The binder covered a stretch of β-strands and adjoining loops on a DUF3237 domain-containing protein from Bacillota. This surface mixed aromatic and aliphatic side chains with charged groups and exposed loop backbone.

Target sequence: MNLEAEHIMTIHVQCSKDMEVRNNGAGFLRVIPIIGGRVEGKICGEVVPGGADWNTSLEADISHVCARYLIKTDDGEYIDVHNEGNIRFDINSKIKTSPKFKADIKGKYAWLNYGVYVAALDFGNQEGQVIITVYKLK

Starting minibinder, 68 residues: MSEEDLEETLAEARRDPEAYRDYSSFVRTFRRIARRVARRRGRRSRRAFFALSYLLGNLYLRVLERDA

Co-folded model of the target and the binder:
Amino acid sequence: MNLEAEHIMTIHVQCSKDMEVRNNGAGFLRVIPIIGGRVEGKICGEVVPGGADWNTSLEADISHVCARYLIKTDDGEYIDVHNEGNIRFDINSKIKTSPKFKADIKGKYAWLNYGVYVAALDFGNQEGQVIITVYKLK
Amino acid sequence: MSEEDLEETLAEARRDPEAYRDYSSFVRTFRRIARRVARRRGRRSRRAFFALSYLLGNLYLRVLERDA
């Protein structure tokens, strides 16, 4: 049996210069500020500045990532994003994560509170751009 | 940056003593080399120059480990 997934949105995140905490005994930690971006798909909006990714390099090809931020939809609602993963990365392949969302249970995006979501991460053509393609499991 | 540009940039970084001093020196060194590699191949590689920190930490550890 194969699982199927439906594309729901693509989040274009703009990051700025990392703040290096360095090796804290549990890995090489850098905090990467999130300073804006756009969302397109079944949800359209912008990435609210002020979030960040807690990015720990455990080995040359193993990381833990944990990004927290808000999306403000074009019709004025806020969606909390918690995009976390323990990843093994190959420079030639996309990083996969399991994001979680929280939205107003009485709002248009309450459906984000339910279901199982996966994401693929890629990099854009400009400094600090991360492209996150989000899918919902059917 | 193409995969070829990245591999060349990493290879050159491994030969530069400044890439090993600390993370900040690695980032400056990687950035300088990436620009030179992109110019030599007749293209501008903004990805390698401004790669998101998801890559920079792991690329740094890769340079330090040499054979990882």

All structures and binding outcomes were computational estimates, and none was measured. Each variant was compared with the parent sequence, the best design at that point. Replacements were always in the binder, and target residues are identified as such.

## Variant 1: R47I/Y54S

R47I/Y54S removed a charge and an aromatic ring from helix 4. The starting design had no reliable pose, so the original contacts were unknown. The pair was predicted to weaken binding, and no dependable interface emerged to explain why.

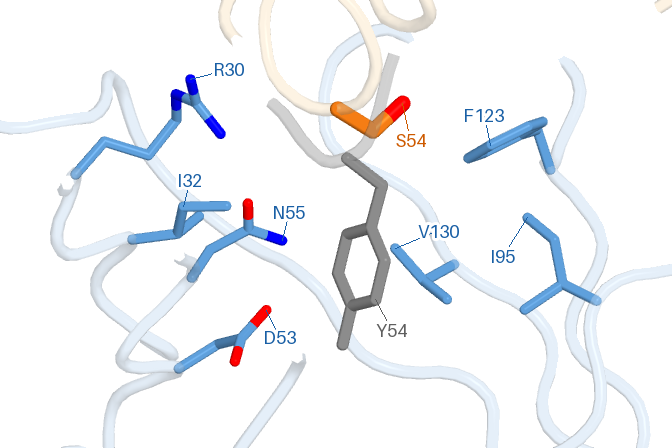
Y54S is shown near target R30, I32 and F123, with the old side chain gray, the new one orange and target residues blue. Each close-up shows one of several predicted models, with close polar atoms joined by dashes; the text follows the consensus of the predictions, so the two can differ.

## Variant 2: E3Y/L59N

E3Y/L59N put an aromatic ring in helix 1 and a polar amide in helix 4. The calculation disfavored this variant, whose placement remained uncertain.

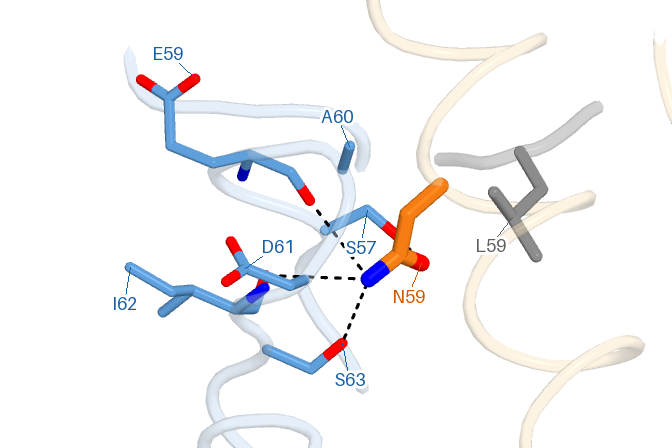
L59N is shown near target S57, E59 and I62, with the old binder overlaid on the new pose.

## Variant 3: F50N/L61R

F50N/L61R exchanged two hydrophobic residues of helix 4 for an amide and a positive charge. The result was a poorer predicted binder, again without trustworthy contacts to interpret.

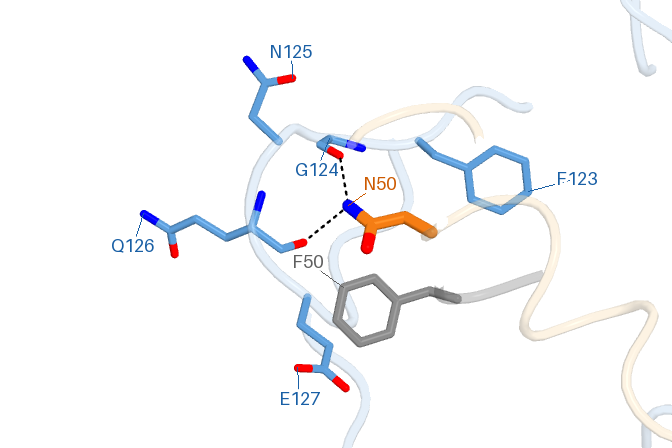
F50N is shown near target F123 to E127, with the old binder overlaid on the new pose.

## Variant 4: F50N/Y54F

F50N/Y54F combined the same asparagine with removal of the hydroxyl at position 54. It was predicted to strengthen binding greatly and became the parent sequence.

The binder now had a defined pose. N50 hydrogen-bonded to the backbone of target G124, Q126, G128 and Q129. F54 lay against target C15, I32, F123, G128 and V130, with a backbone hydrogen bond to target R30. The amide probably secured the loop, while phenylalanine could enter a hydrophobic site without burying a hydroxyl. F50N had not sufficed alongside L61R, and neither replacement was tested alone.

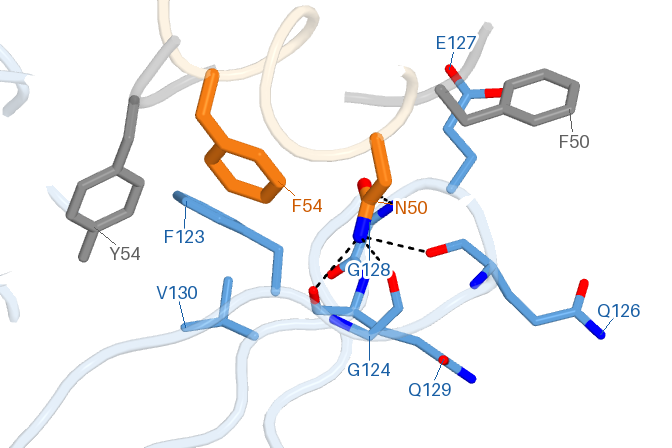
F50N and Y54F are shown with target F123, G124 and Q126 to V130.

## Variant 5: S2T/R46Q/A51M

Before S2T/R46Q/A51M, the N-terminal S2 had no lasting contact, while R46 and A51 in helix 4 touched target N125 and F123, respectively. The combination was predicted to be advantageous and was carried forward.

Q46 lay along target N125, Q126 and E127, and M51 reached target I91 as well as F123. T2 grazed target I91, which binder E3 and L6 now also contacted. Binder Y23 gained a hydrogen bond to target D18, while S24 and N50 lost theirs to target R22 and Q129. Methionine plausibly filled hydrophobic space left by alanine, although its contribution was not isolated.

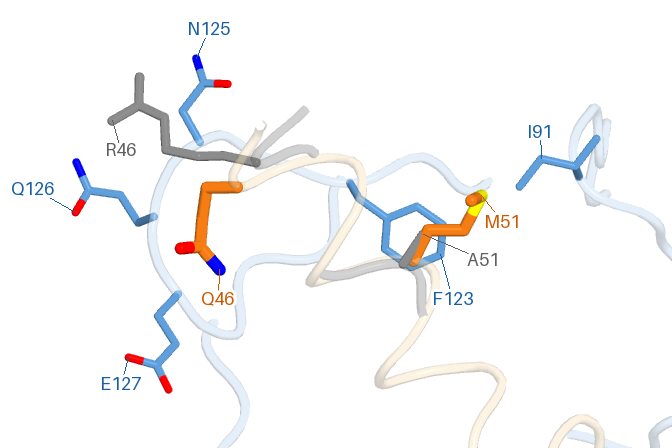
R46Q and A51M are shown with target I91, F123 and N125 to E127.

## Variant 6: N50L/F54W

N50L/F54W altered the asparagine bonded to the target loop and the ring now resting on target I87, L121 and F123. The calculation strongly disfavored it, and the pose became uncertain. Leucine cannot form side-chain hydrogen bonds, and tryptophan may have been too bulky.

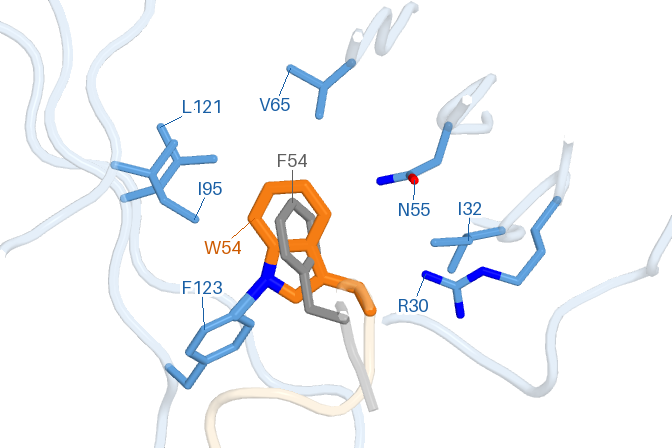
F54W is shown among target R30, L121 and F123.

## Variant 7: Y20R/L56P

Y20R/L56P changed a helix 2 residue without steady target contact and a helix 4 residue that only brushed target R30. Predicted binding weakened sharply, with no reliable pose. Proline probably disrupted the main contact helix, though Y20R could also have contributed.

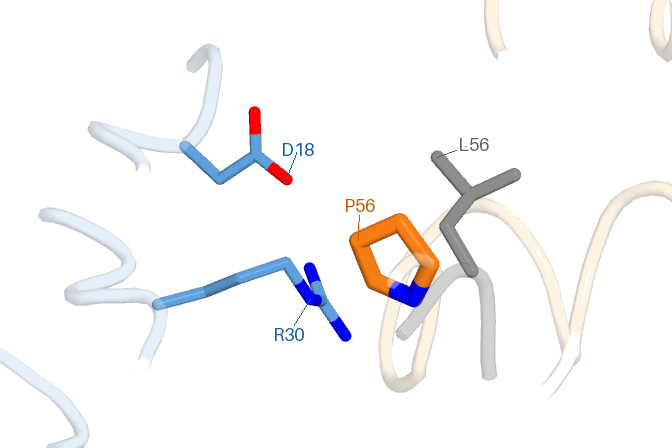
L56P is shown near target D18 and R30, overlaid on the parent pose.

## Variant 8: N50V/G57R

N50V/G57R replaced the loop-binding amide and a glycine lying just against target F28, R30 and S57. This was a far poorer predicted binder that could not be placed with confidence. Valine would forfeit the hydrogen bonds, and arginine may have crowded the closely facing strands.

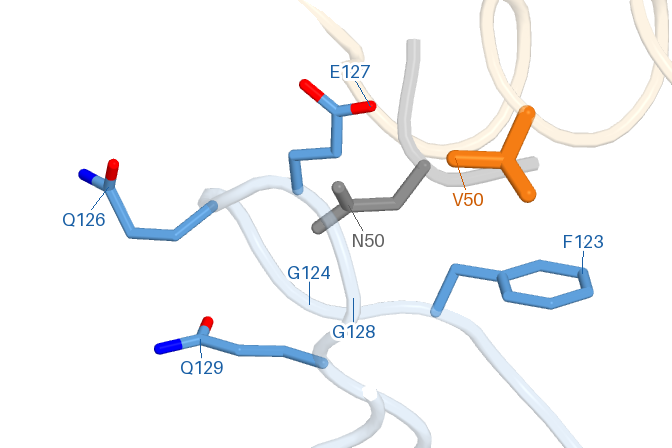
N50V is shown beside target G124, Q126 and G128.

## Variant 9: Y60I/R62E

Y60I/R62E affected helix 4 residues touching target F28 and A60, respectively. It was predicted to be severely damaging. Both new residues kept those partners, but binder Y23 shifted from target D18, E20 and R30 toward R22, and binder R31 approached the like-charged target K17. Lost aromatic packing or an added acid near target E59 and D61 might have mattered, but the contacts did not settle the cause.

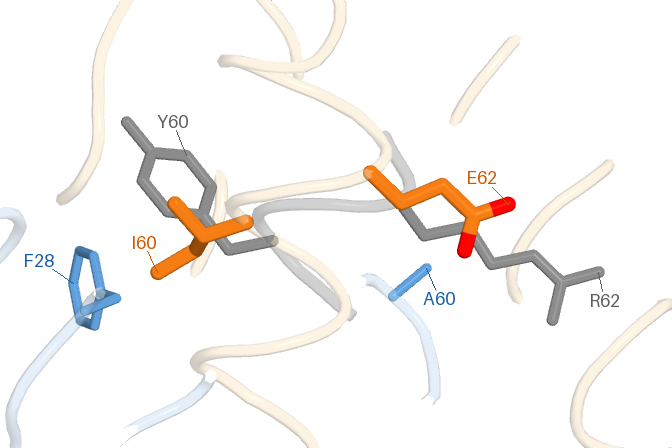
Y60I and R62E are shown with target F28 and A60.

## Variant 10: Q46M/R47M/L61A

Before Q46M/R47M/L61A, Q46 lay along target N125 to E127, R47 formed a salt bridge with target D122 and touched F123, and L61 met target S57 and E59. The variant was heavily disfavored by the calculation and lacked a dependable pose. Losing the charge pair and the leucine's packing were both plausible causes.

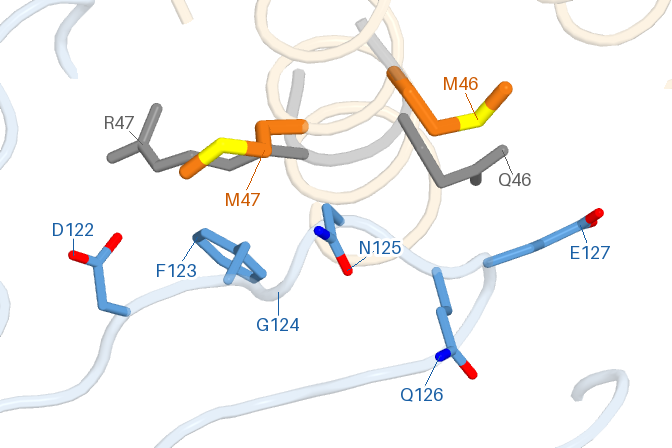
Q46M and R47M are shown along target D122 to E127.

## Variant 11: M51D/S53M/F54V

M51D/S53M/F54V changed two hydrophobic residues against target F123 and a serine that skimmed target R30. It was predicted to weaken binding greatly, leaving the pose unresolved. Aspartate would be costly to bury beside target I91 and F123, and valine probably could not fill the ring's space.

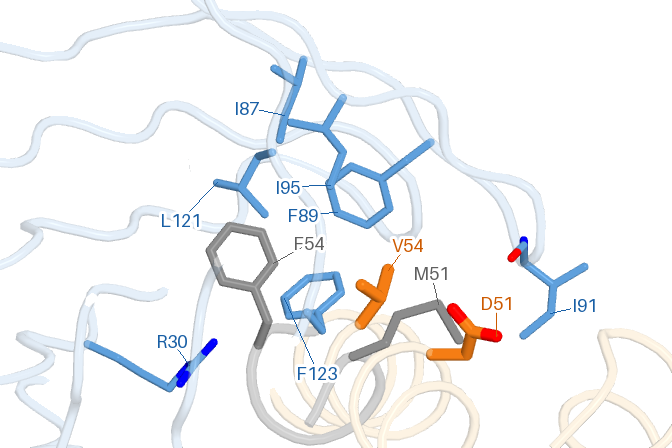
M51D and F54V are shown near target I91, L121 and F123, overlaid on the parent pose.

## Variant 12: N50S/N58W

N50S/N58W replaced both asparagines of helix 4. N50 held the loop backbone, while N58 hydrogen-bonded to target S57 and S63 and to the backbone of target E59 and I62. A much poorer predicted binder resulted, with no secure placement. Serine may have been too short to span the loop, and tryptophan was unlikely to reproduce the compact polar network.

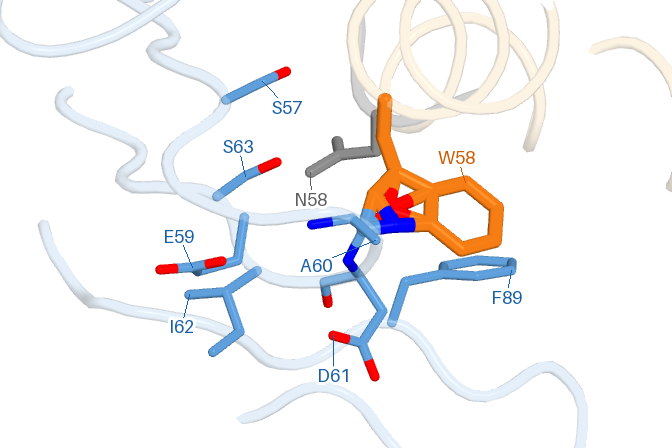
N58W is shown with target S57, E59, I62 and S63.

## Variant 13: L56T/Y60L

L56T/Y60L altered a marginal contact with target R30 and the ring resting on target F28. The calculation strongly disfavored the pair and gave no reliable pose. As in variant 9, an aliphatic residue may have substituted poorly for Y60, although β-branched threonine could also have destabilized the helix.

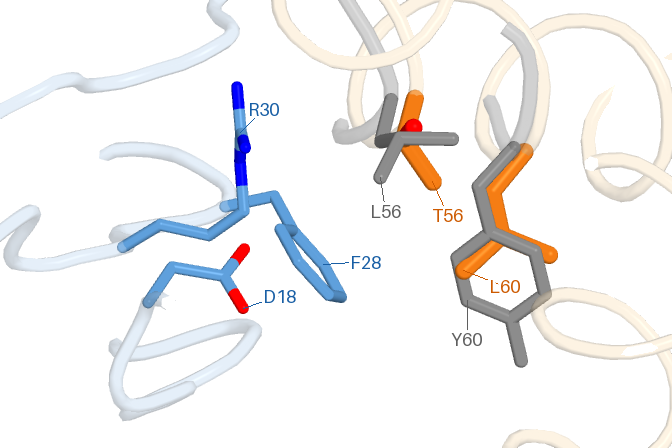
L56T and Y60L are shown with target D18, F28 and R30.

## Variant 14: R47I/N58H/E65M

R47I/N58H/E65M changed the salt-bridge partner of target D122, the amide bonded to target S57 and S63, and a loop residue grazing target E59 and A60. It was predicted to be highly damaging, and no clear pose remained. Isoleucine cannot form the salt bridge, and histidine probably matched the amide's hydrogen-bond geometry poorly.

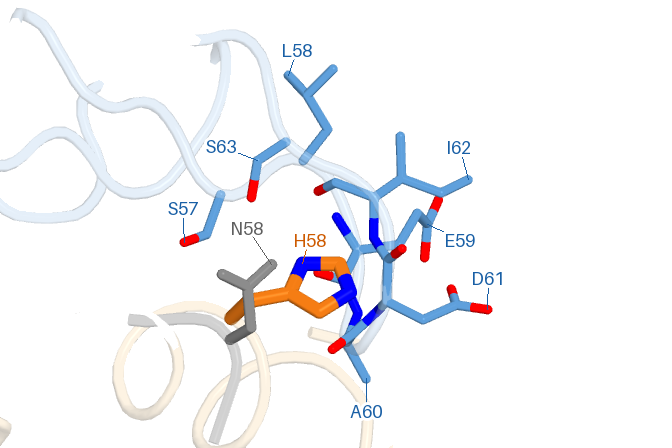
N58H is shown beside target S57 to S63, overlaid on the parent pose.

## Variant 15: L52I/G57A

L52I/G57A involved a helix 4 leucine without steady target contact and the glycine lightly touching target F28, R30 and S57. The calculation favored this variant, which became the parent sequence.

I52 still had no lasting contact, whereas A57 packed against target F28 and R30. Binder Y23 and S24 engaged target R22, giving up contacts with target D18, R30 and, for S24, E20. The added methyl probably filled a small gap and stabilized the helix where arginine may have been too large, although an effect of L52I could not be excluded.

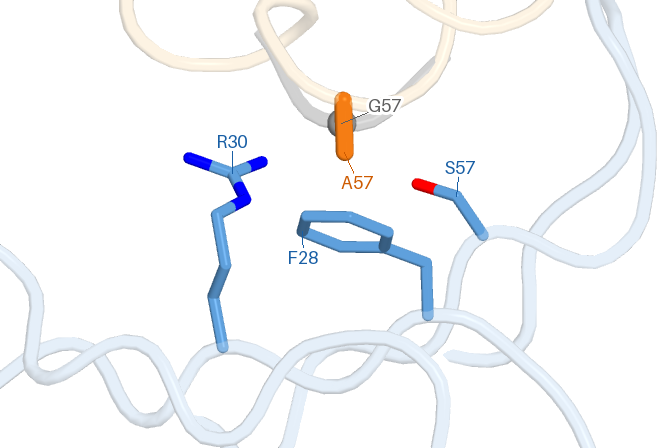
G57A is shown with target F28, R30 and S57.

## Variant 16: Q46R/L55Q

Q46R/L55Q restored the original arginine beside target N125 to E127 and replaced a leucine resting on target F89. It was predicted to weaken binding. Both positions kept their partners, but binder Y23 lost contact with target R22, and F54 with target L121. Polar glutamine may have suited the aromatic surface less well, though the reversion might also have contributed.

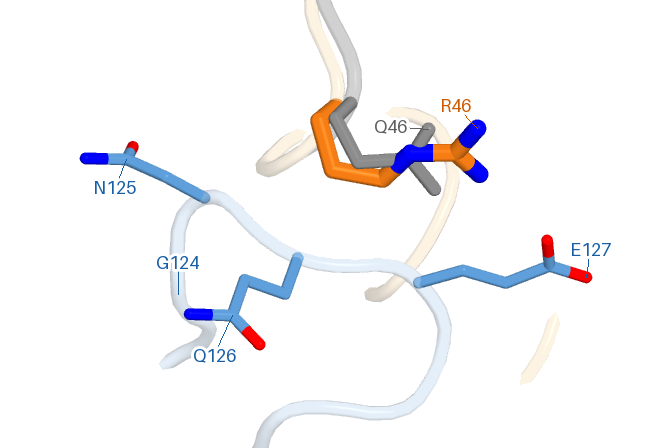
Q46R is shown beside target G124 to E127.

## Interface preferences

The best predicted binder was variant 15, which carried S2T/R46Q/F50N/A51M/L52I/Y54F/G57A. It had a confidently modelled interface and was strongly favored over the starting design.

Final sequence: MTEEDLEETLAEARRDPEAYRDYSSFVRTFRRIARRVARRRGRRSQRAFNMISFLLANLYLRVLERDA

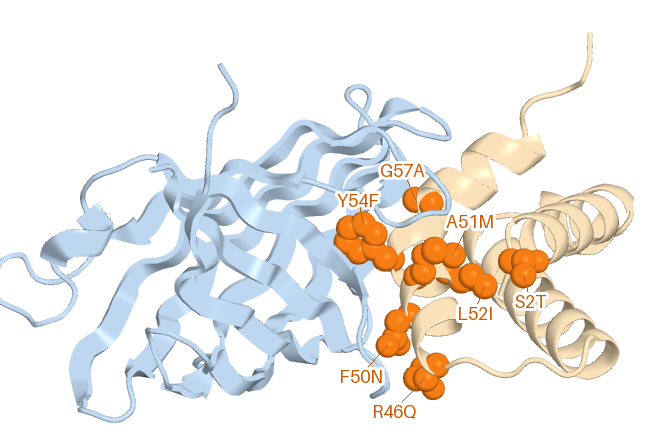
The final complex is shown with the target pale blue, the binder pale orange and side chains differing from the start as orange spheres.

The predictions favored an interface carried by binder helix 4, with a hydrophobic center between two polar anchors. The amides of N50 and N58 bonded to the target's G124 to G128 backbone and S57 to S63 segment, respectively. Between them, nonpolar M51, F54 and L55 covered target F89, I91, L121 and F123. The favored design also had a positive residue at 47 for target D122, glutamine at 46 along the loop, a small alanine at 57 and an aromatic at 60 against target F28, and leucine at 61. Y23 and S24 in helix 3 added contacts around target R22.

The calculation disfavored variants that replaced either asparagine anchor, put polar groups at 51 or 55, markedly resized F54, removed the charge at 47 or the ring at 60, or introduced bulk at 57 or proline into helix 4. Because replacements were always made in combination, these preferences for individual positions remained inferences.